# Designing a minibinder against an Imm70 family immunity protein

The target is an Imm70 family immunity protein from Actinomycetes, or possibly one domain of it.

Target sequence: MLESTDGQRLLDLGGHELTHSILSIVTVHLQSLLPQVPLAVQFLRFGTCAASDAQETARQLNLVRDALAQVSPEDAIWDLNDRTVLPPWTGNLSPIVTSCANLYTTSDGRDLLWELVVLLTYASVVETSVRVID

Starting binder, 82 residues: MEEEILDIRAFYVEKNGKFYLEAELRFSDGSPLEVIASSKNGSLDAEDFEIVKSNGAGKDYSKEDIERAKELALEYQEEENR

In silico complex, binder last:
């Protein structure tokens, strides 16, 4: 679960599996993007972001989301470290999903990548950080 | 603004002596919009809020549409807090 440290925004991701899957897709299908998005990668891996980095992290995460819009949902990778583990939606992909950009949802059913950008944008404007809580 | 609004979520924040409005809107075509505004006067009146950031996930919204979204979010927030 991620929160802004002012306590105003809370985002339940259900764990790290979804952000790890996003990184897996970028690493395999979008490798040329990696040098452009180091802060987005760090955020997706660790769930932390200082207030001073939040605006640039959000910008980089938007680049990730735009690039994922070009990846078919059938090409999603659940776990780069074990490619035999299939995504939990295998065989049951929602017809609303059009790409890897809108494939992921928060625990309460909202667009995960959009909500991460919103969380970081909020954090940059009000000058607060983002952290993992359990 | 030709699309209908399907959902609005908004709240007020006070931080470092400033009031903010954080708003998320979703339109009938599935498009999202985030608007963040601040009030310099300590007022919650819509006319006192100025847009400081907006984010449309790659869709271009006109300044007029973003301003209207701010106004709608303020109205929605006031109704939710009655």
């Amino acid at each position: 679960m991620l929160e802004s440290t002012d306590g105003q925004r809370l985002l339940d991701l259900g764990g790290h599996e979804l952000t790890h899957s996003i990184l897996s897709i970028v690493t395999v299908h979008l490798q040329s993007l990696l040098p452009q998005v180091p802060l987005a990668v760090q955020f997706l891996r660790f769930g932390t972001c200082a207030a001073s980095d939040a605006q640039e992290t959000a910008r980089q995460l938007n680049l990730v989301r735009d690039a994922l819009a070009q990846v078919s949902p059938e090409d999603a990778i659940w776990d780069l470290n074990d490619r035999t583990v299939l995504p939990p939606w295998t065989g049951n992909l929602s017809p609303i999903v059009t790409s890897c950009a809108n494939l992921y949802t928060t625990s309460d059913g909202r667009d995960l990548l959009w909500e991460l950008v919103v969380l970081l944008t909020y954090a940059s404007v009000v000058e607060t950080s983002v952290r993992v809580i359990d | 603004m030709e699309e209908e609004i399907l959902d609005i979520r908004a709240f007020y924040v006070e931080k470092n002596g400033k009031f903010y409005l954080e708003a998320e809107l979703r339109f009938s075509d599935g498009s999202p919009l985030e608007v963040i505004a601040s009030s310099k006067n300590g007022s919650l009146d819509a006319e006192d809020f100025e847009i400081v950031k907006s984010n449309g996930a790659g869709k271009d919204y006109s300044k007029e549409d973003i301003e209207r979204a701010k106004e709608l979010a303020l109205e929605y927030q006031e109704e939710e807090n009655r």

The site centres on a helical surface of the target that carries W114, V118, T121, Y122, V125 and V126. Charged target residues lie around it, including R9, R65, R110, D111, E115 and E127. The binder meets this surface with four strands.

All structures and binding outcomes here are computed predictions, not measurements. Each round makes a few swaps in the parent, the best binder so far, and is judged against it.

## Round 1: K15R and E22S

Binder K15, on strand 1, hydrogen-bonds to the backbone of target E127. Binder E22, on strand 2, forms a salt bridge with target R9 and rests against Y122. At first pass, the swaps seem to help predicted binding, and both enter the parent.

R15 hydrogen-bonds to the target backbone at V126 and E127 and touches V126 and T128, while S22 hydrogen-bonds to target R9 and stays against Y122. Arginine's broad donor group may suit those backbone carbonyls, though either swap could supply the gain.

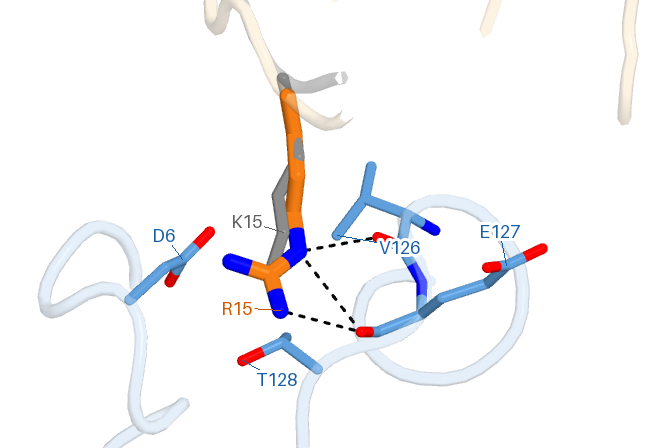
K15R beside target V126, E127 and T128, with the old side chain gray, the new one orange and target residues blue. These views use one predicted model apiece and draw its polar contacts as dashes; the text counts only contacts that most of the models share.

## Round 2: R26F and N55L

Binder R26, on strand 2, only grazes target W114, while N55, on strand 4, lies against it. Together these swaps greatly weaken modelled binding, so the parent stays.

F26 meets target R110, and L55 reaches target W114, V118 and T121. Binder E34 leaves target T121 and pairs with target R9, and binder A57 loses target W114. Disturbed neighbours may outweigh the added packing, but the contacts do not explain so large a loss.

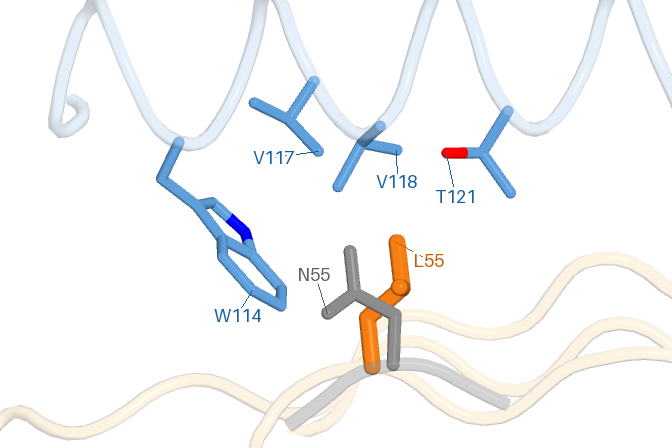
N55L with target W114, V117, V118 and T121.

## Round 3: P32K, K53R and A57E

Binder P32 (strand 3) and A57 (strand 4) touch target W114, and K53 (strand 4) lies across target T121 and V125. Under these swaps predicted binding is better, and all three are carried forward.

K32 forms a salt bridge with target D111 and E57 with target R65, both still touching W114. R53 keeps the lysine's partners. The likely benefit is charge pairing added around the tryptophan without giving up packing, although no swap is tested alone.

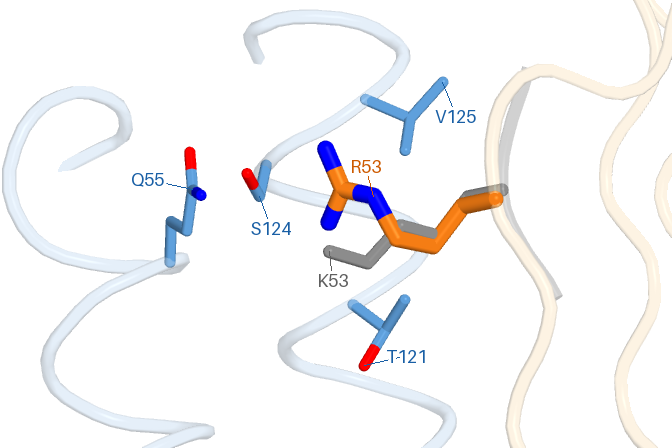
K53R with target T121, S124 and V125.

## Round 4: E34L and N55L

Binder E34, on strand 3, sits against target W114, V118 and T121. Binder N55 touches target W114 and now hydrogen-bonds to T121. The sequence containing both leucines is predicted to bind more tightly and becomes the parent.

L34 covers target V118 and T121, and L55 lies on target W114. Removing a carboxylate from a largely nonpolar patch plausibly lowers the cost of shedding water. N55L also appears in the losing round 2, so its value may depend on its company.

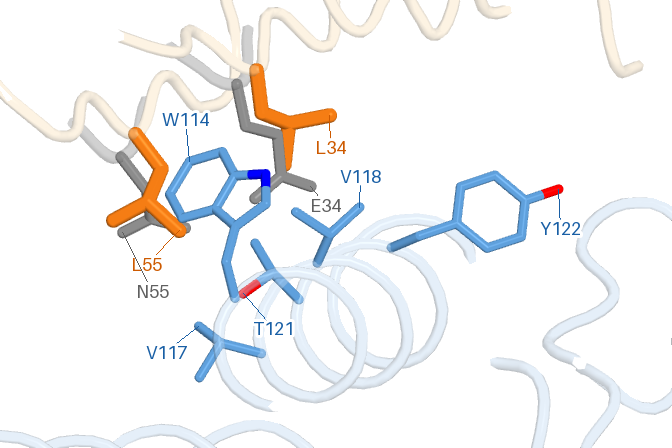
E34L and N55L with target W114, V118, T121 and Y122.

## Round 5: D7E and K40D

Binder D7, on strand 1, pairs with target R110, while binder K40 sits in a loop without a steady partner. Relative to the parent, this variant sharply reduces predicted binding and is dropped.

The binder can no longer be placed on the target with confidence, so there are no new contacts from which to read a cause.

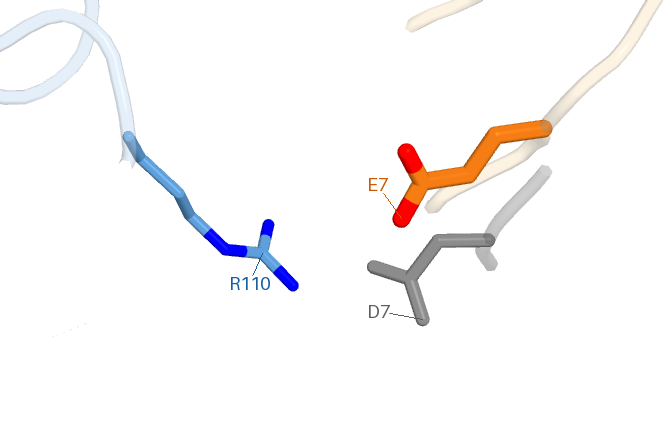
D7E with target R110.

## Round 6: V13R and E57K

Binder V13, on strand 1, contacts target Q8 and Y122. Binder E57 pairs with target R65 and touches W114. If you make these swaps, computed binding goes down, and neither is kept.

R13 bridges to target D6 and keeps Q8 but leaves Y122. K57 trades target R65 for D111, and binder D7 loses its bridge to target R110. The new ion pairs apparently do not repay what is given up.

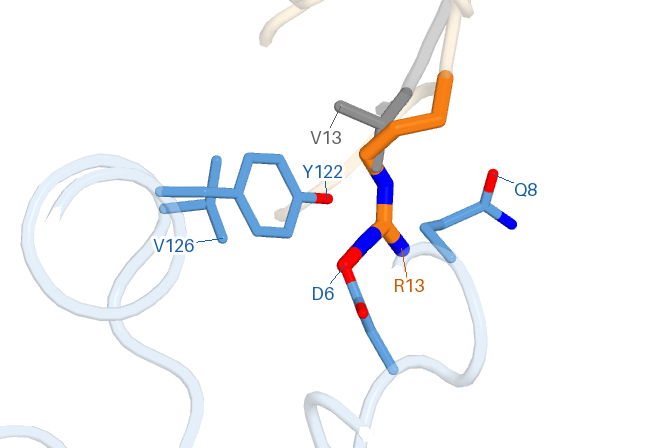
V13R with target D6, Q8, Y122 and V126.

## Round 7: R26F and G56E

In this parent, binder R26 lies against the like-charged target R110, and G56, on strand 4, brushes target W114. The pair looks about neutral for predicted binding and is not adopted.

F26 keeps the contact with target R110, E56 remains marginal, and binder D7 loses its salt bridge. Relief of repulsion may offset that loss. Compared with round 2, R26F is tolerated in this setting.

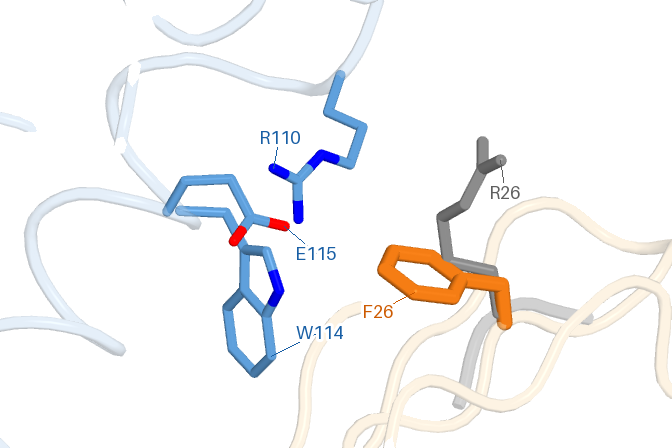
R26F with target R110, W114 and E115.

## Round 8: K32R and I36V

On strand 3, binder K32 pairs with target D111 and touches W114, while I36 contacts target Y122 and V125. These swaps weaken modelled binding, and the parent stands.

R32 keeps the lysine's partners but approaches the positive target R65. The shorter V36 retains target V125 and loses Y122. Repulsion, thinner packing or both could be responsible, conservative though the swaps look.

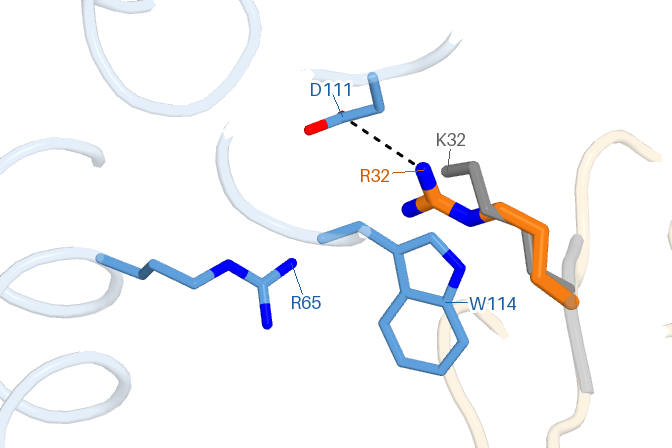
K32R with target R65, D111 and W114.

## Round 9: D7E, N16K and I51V

Binder D7 bridges to target R110, loop residue N16 skims target V126 and E127, and I51, on strand 4, has no steady partner. Under these swaps predicted binding is essentially unaffected, and the parent is retained.

E7 loses the bridge, K16 gains one with target E127, and V51 stays uninvolved, so the changes may cancel. Tolerance of D7E here suggests that K40D, or its combination with D7E, lies behind round 5.

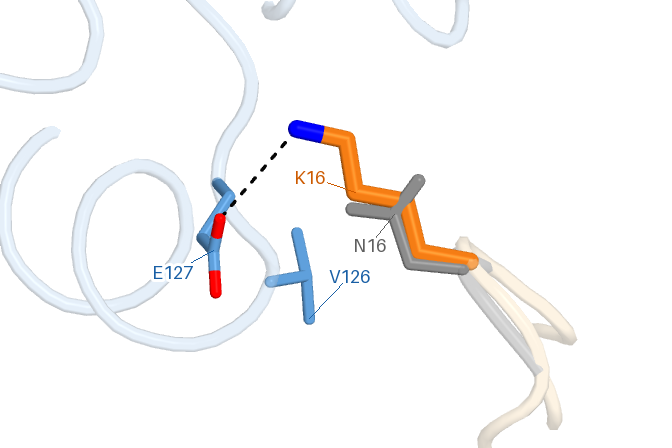
N16K with target V126 and E127.

## Round 10: F11M and R15Y

On strand 1, binder F11 nestles against target Q8, R9 and Y122, while R15 holds the target backbone at V126 and E127. The variant is predicted to bind more loosely and is set aside.

M11 loses target Y122. Y15 touches target D6, V126 and T128 but lacks the backbone hydrogen bonds. Either the aromatic contact or those bonds, and perhaps both, probably matter.

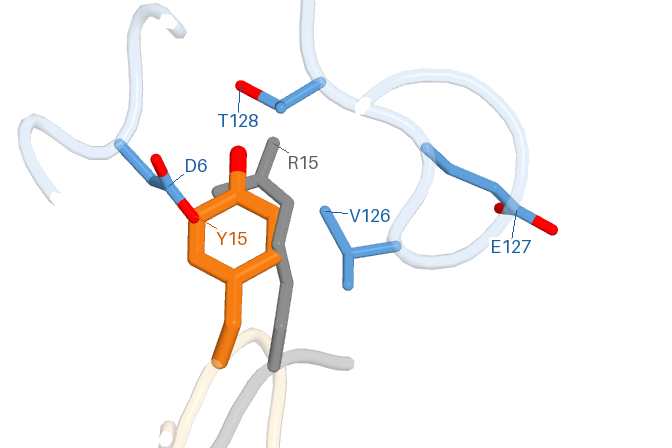
R15Y with target D6, V126, E127 and T128.

## Round 11: E24R and L55A

Binder E24, on strand 2, bridges target R9 and R110, hydrogen-bonds to W114 and touches V118, close to E115. Binder L55 rests on target W114. Relative to the parent, this variant greatly reduces computed binding and is discarded.

R24 pairs with target E115, but it sits near both target arginines and loses the hydrogen bond. A55 still touches target W114 with a smaller side chain. Charge reversal is a likely cause, possibly compounded by reduced nonpolar cover.

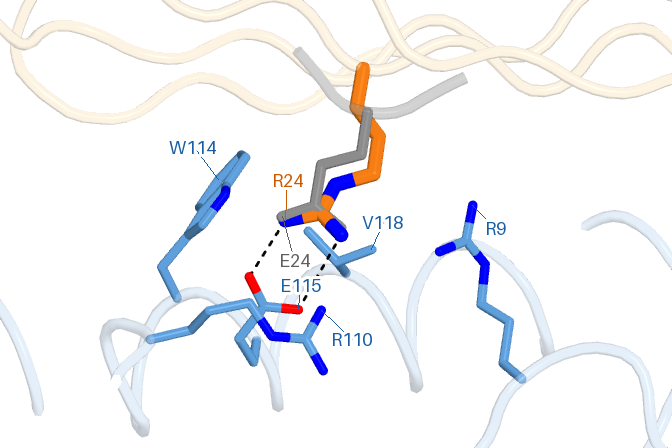
E24R with target R9, R110, W114 and E115.

## Round 12: Y12F and I51V

Binder Y12, on strand 1, hardly reaches target Q8, and I51 has no lasting target contact. Make these swaps and predicted binding stays about level, so the parent remains.

F12 and V51 are just as peripheral, which probably explains why losing a hydroxyl and a methyl group matters little.

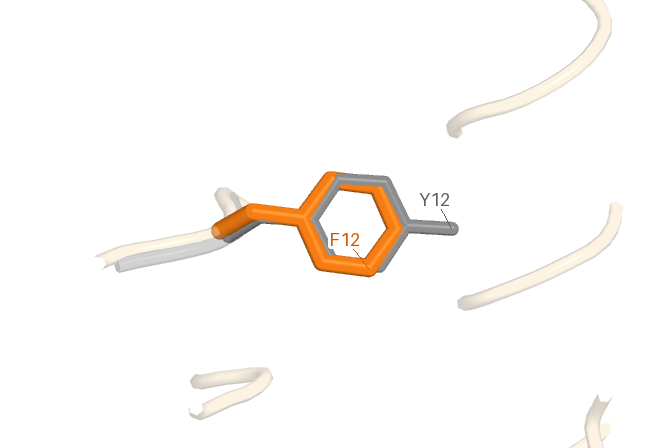
Y12F, with no target residue near enough to be drawn.

## Round 13: R9D and N16K

The binder's own R9, on strand 1, leans on target R110 despite their like charges, and N16 grazes target V126 and E127. The swaps seem neutral in the prediction and are not kept.

D9 only brushes target R9 and R110, K16 bridges to target E127, and binder D7 loses its bridge. Reduced repulsion and a new ion pair may simply balance the lost contacts.

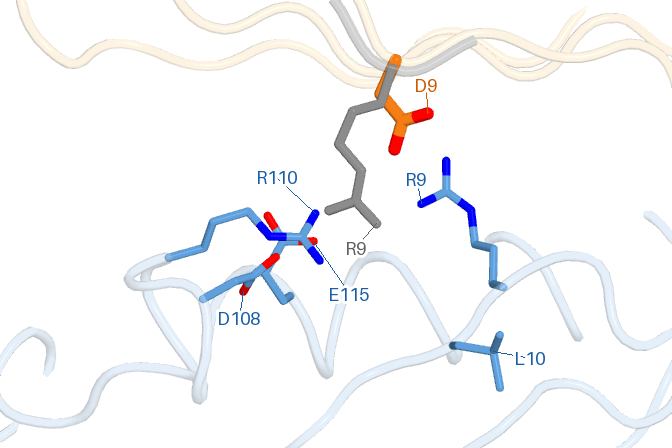
Binder R9D with target R9, D108, R110 and E115.

## Round 14: N16K, S43T and G56E

Binder N16 skims target V126 and E127, loop residue S43 has no steady partner, and G56 grazes target W114. These swaps leave modelled binding much as it is, and the parent is unchanged.

K16 again pairs with target E127, while T43 and E56 add no firm contact. An ion pair at the rim probably earns little because water competes for both charges.

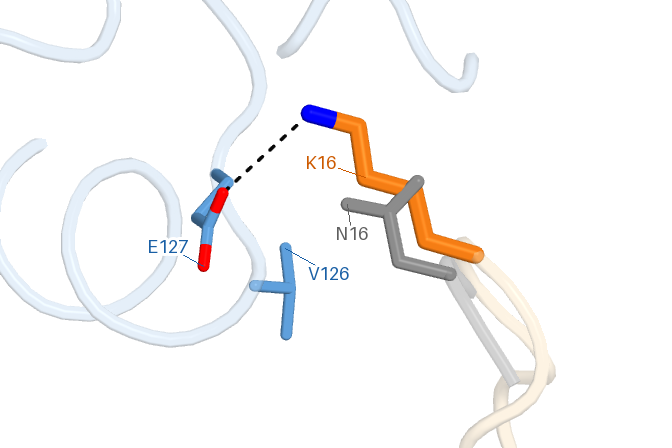
N16K beside target V126 and E127.

## Round 15: R26E and E57K

Binder R26 lies against target R110, and E57 bridges to target R65 while touching W114. Under both charge reversals, predicted binding is about the same, and neither is carried forward.

E26 finds no steady partner. K57 pairs with target D111, which loses its bridge to binder K32. The contacts do not show why this costs so little, but the result cautions against blaming E57K alone for round 6.

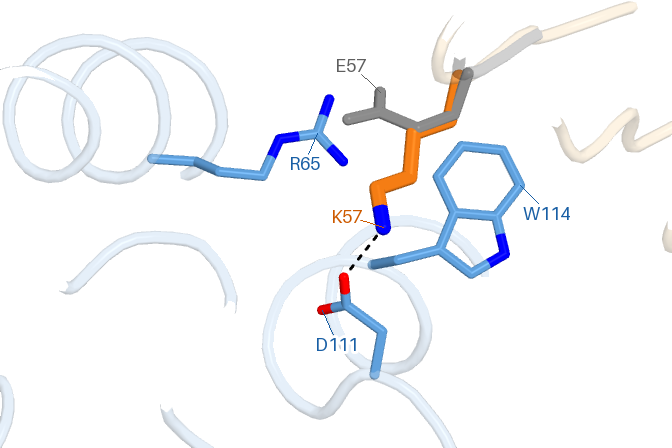
E57K with target R65, D111 and W114.

## Round 16: R9S, F11V and E24R

Binder R9 touches target R110, F11 contacts target Q8, R9 and Y122, and E24 bridges those two target arginines. The sequence containing these swaps is predicted to bind more loosely and is rejected.

S9 makes little contact, V11 keeps only target R9, and R24 again pairs with target E115 amid like charges. Lost aromatic packing and charge repulsion would fit rounds 10 and 11, though neither is isolated.

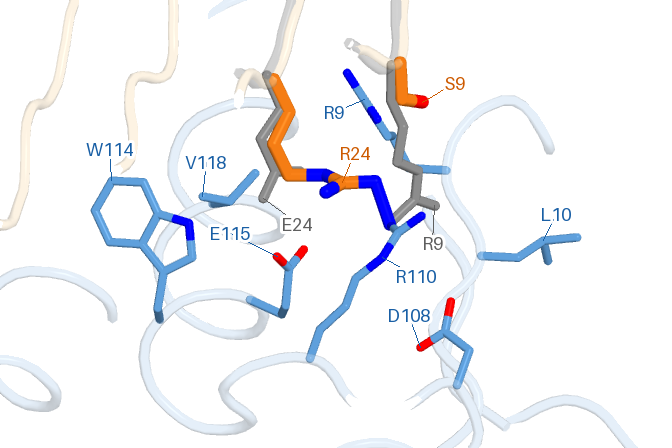
Binder E24R and R9S with target R9, R110, W114 and E115.

## The final design

The best design is the parent from round 4, carrying K15R, E22S, P32K, E34L, K53R, N55L and A57E. It is predicted to bind far better than the starting design, with a confidently modelled interface.

Final sequence: MEEEILDIRAFYVERNGKFYLSAELRFSDGSKLLVIASSKNGSLDAEDFEIVRSLGEGKDYSKEDIERAKELALEYQEEENR

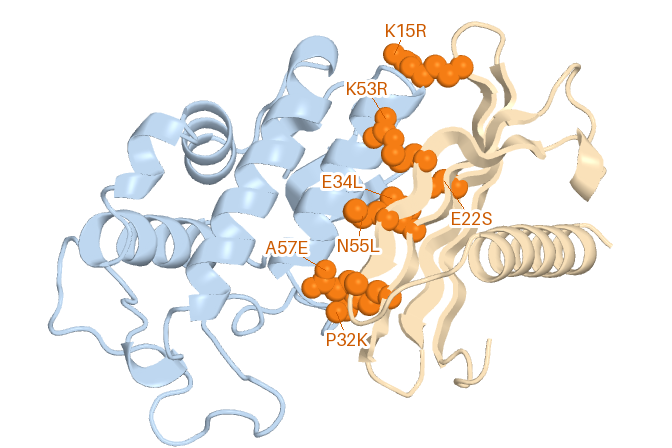
The final complex, with the target pale blue, the binder pale orange and side chains that differ from the start as orange spheres.

## What this target wants from a binder

The predictions favor nonpolar cover over the target's helical surface: leucines at binder positions 34 and 55 against target V118, T121 and W114, with binder F11, V13 and I36 around target Y122. Binder Y20, never varied, adds contact with target V125 and V126.

Among polar positions, they favor glutamate at binder 24 between target R9 and R110, and arginine at 15 against the target backbone, accompanied by serine at 22. Lysine at binder 32 and glutamate at 57 match target D111 and R65, alongside arginine at 53, although 57 can tolerate reversal. Because swaps always come in groups, these individual preferences are inferences.

The predictions argue against a positive charge at binder 24, losing the ring at 11, or shortening 36 or 55. They give little reward for an extra ion pair at 16 or for the peripheral swaps at 12, 43, 51 and 56.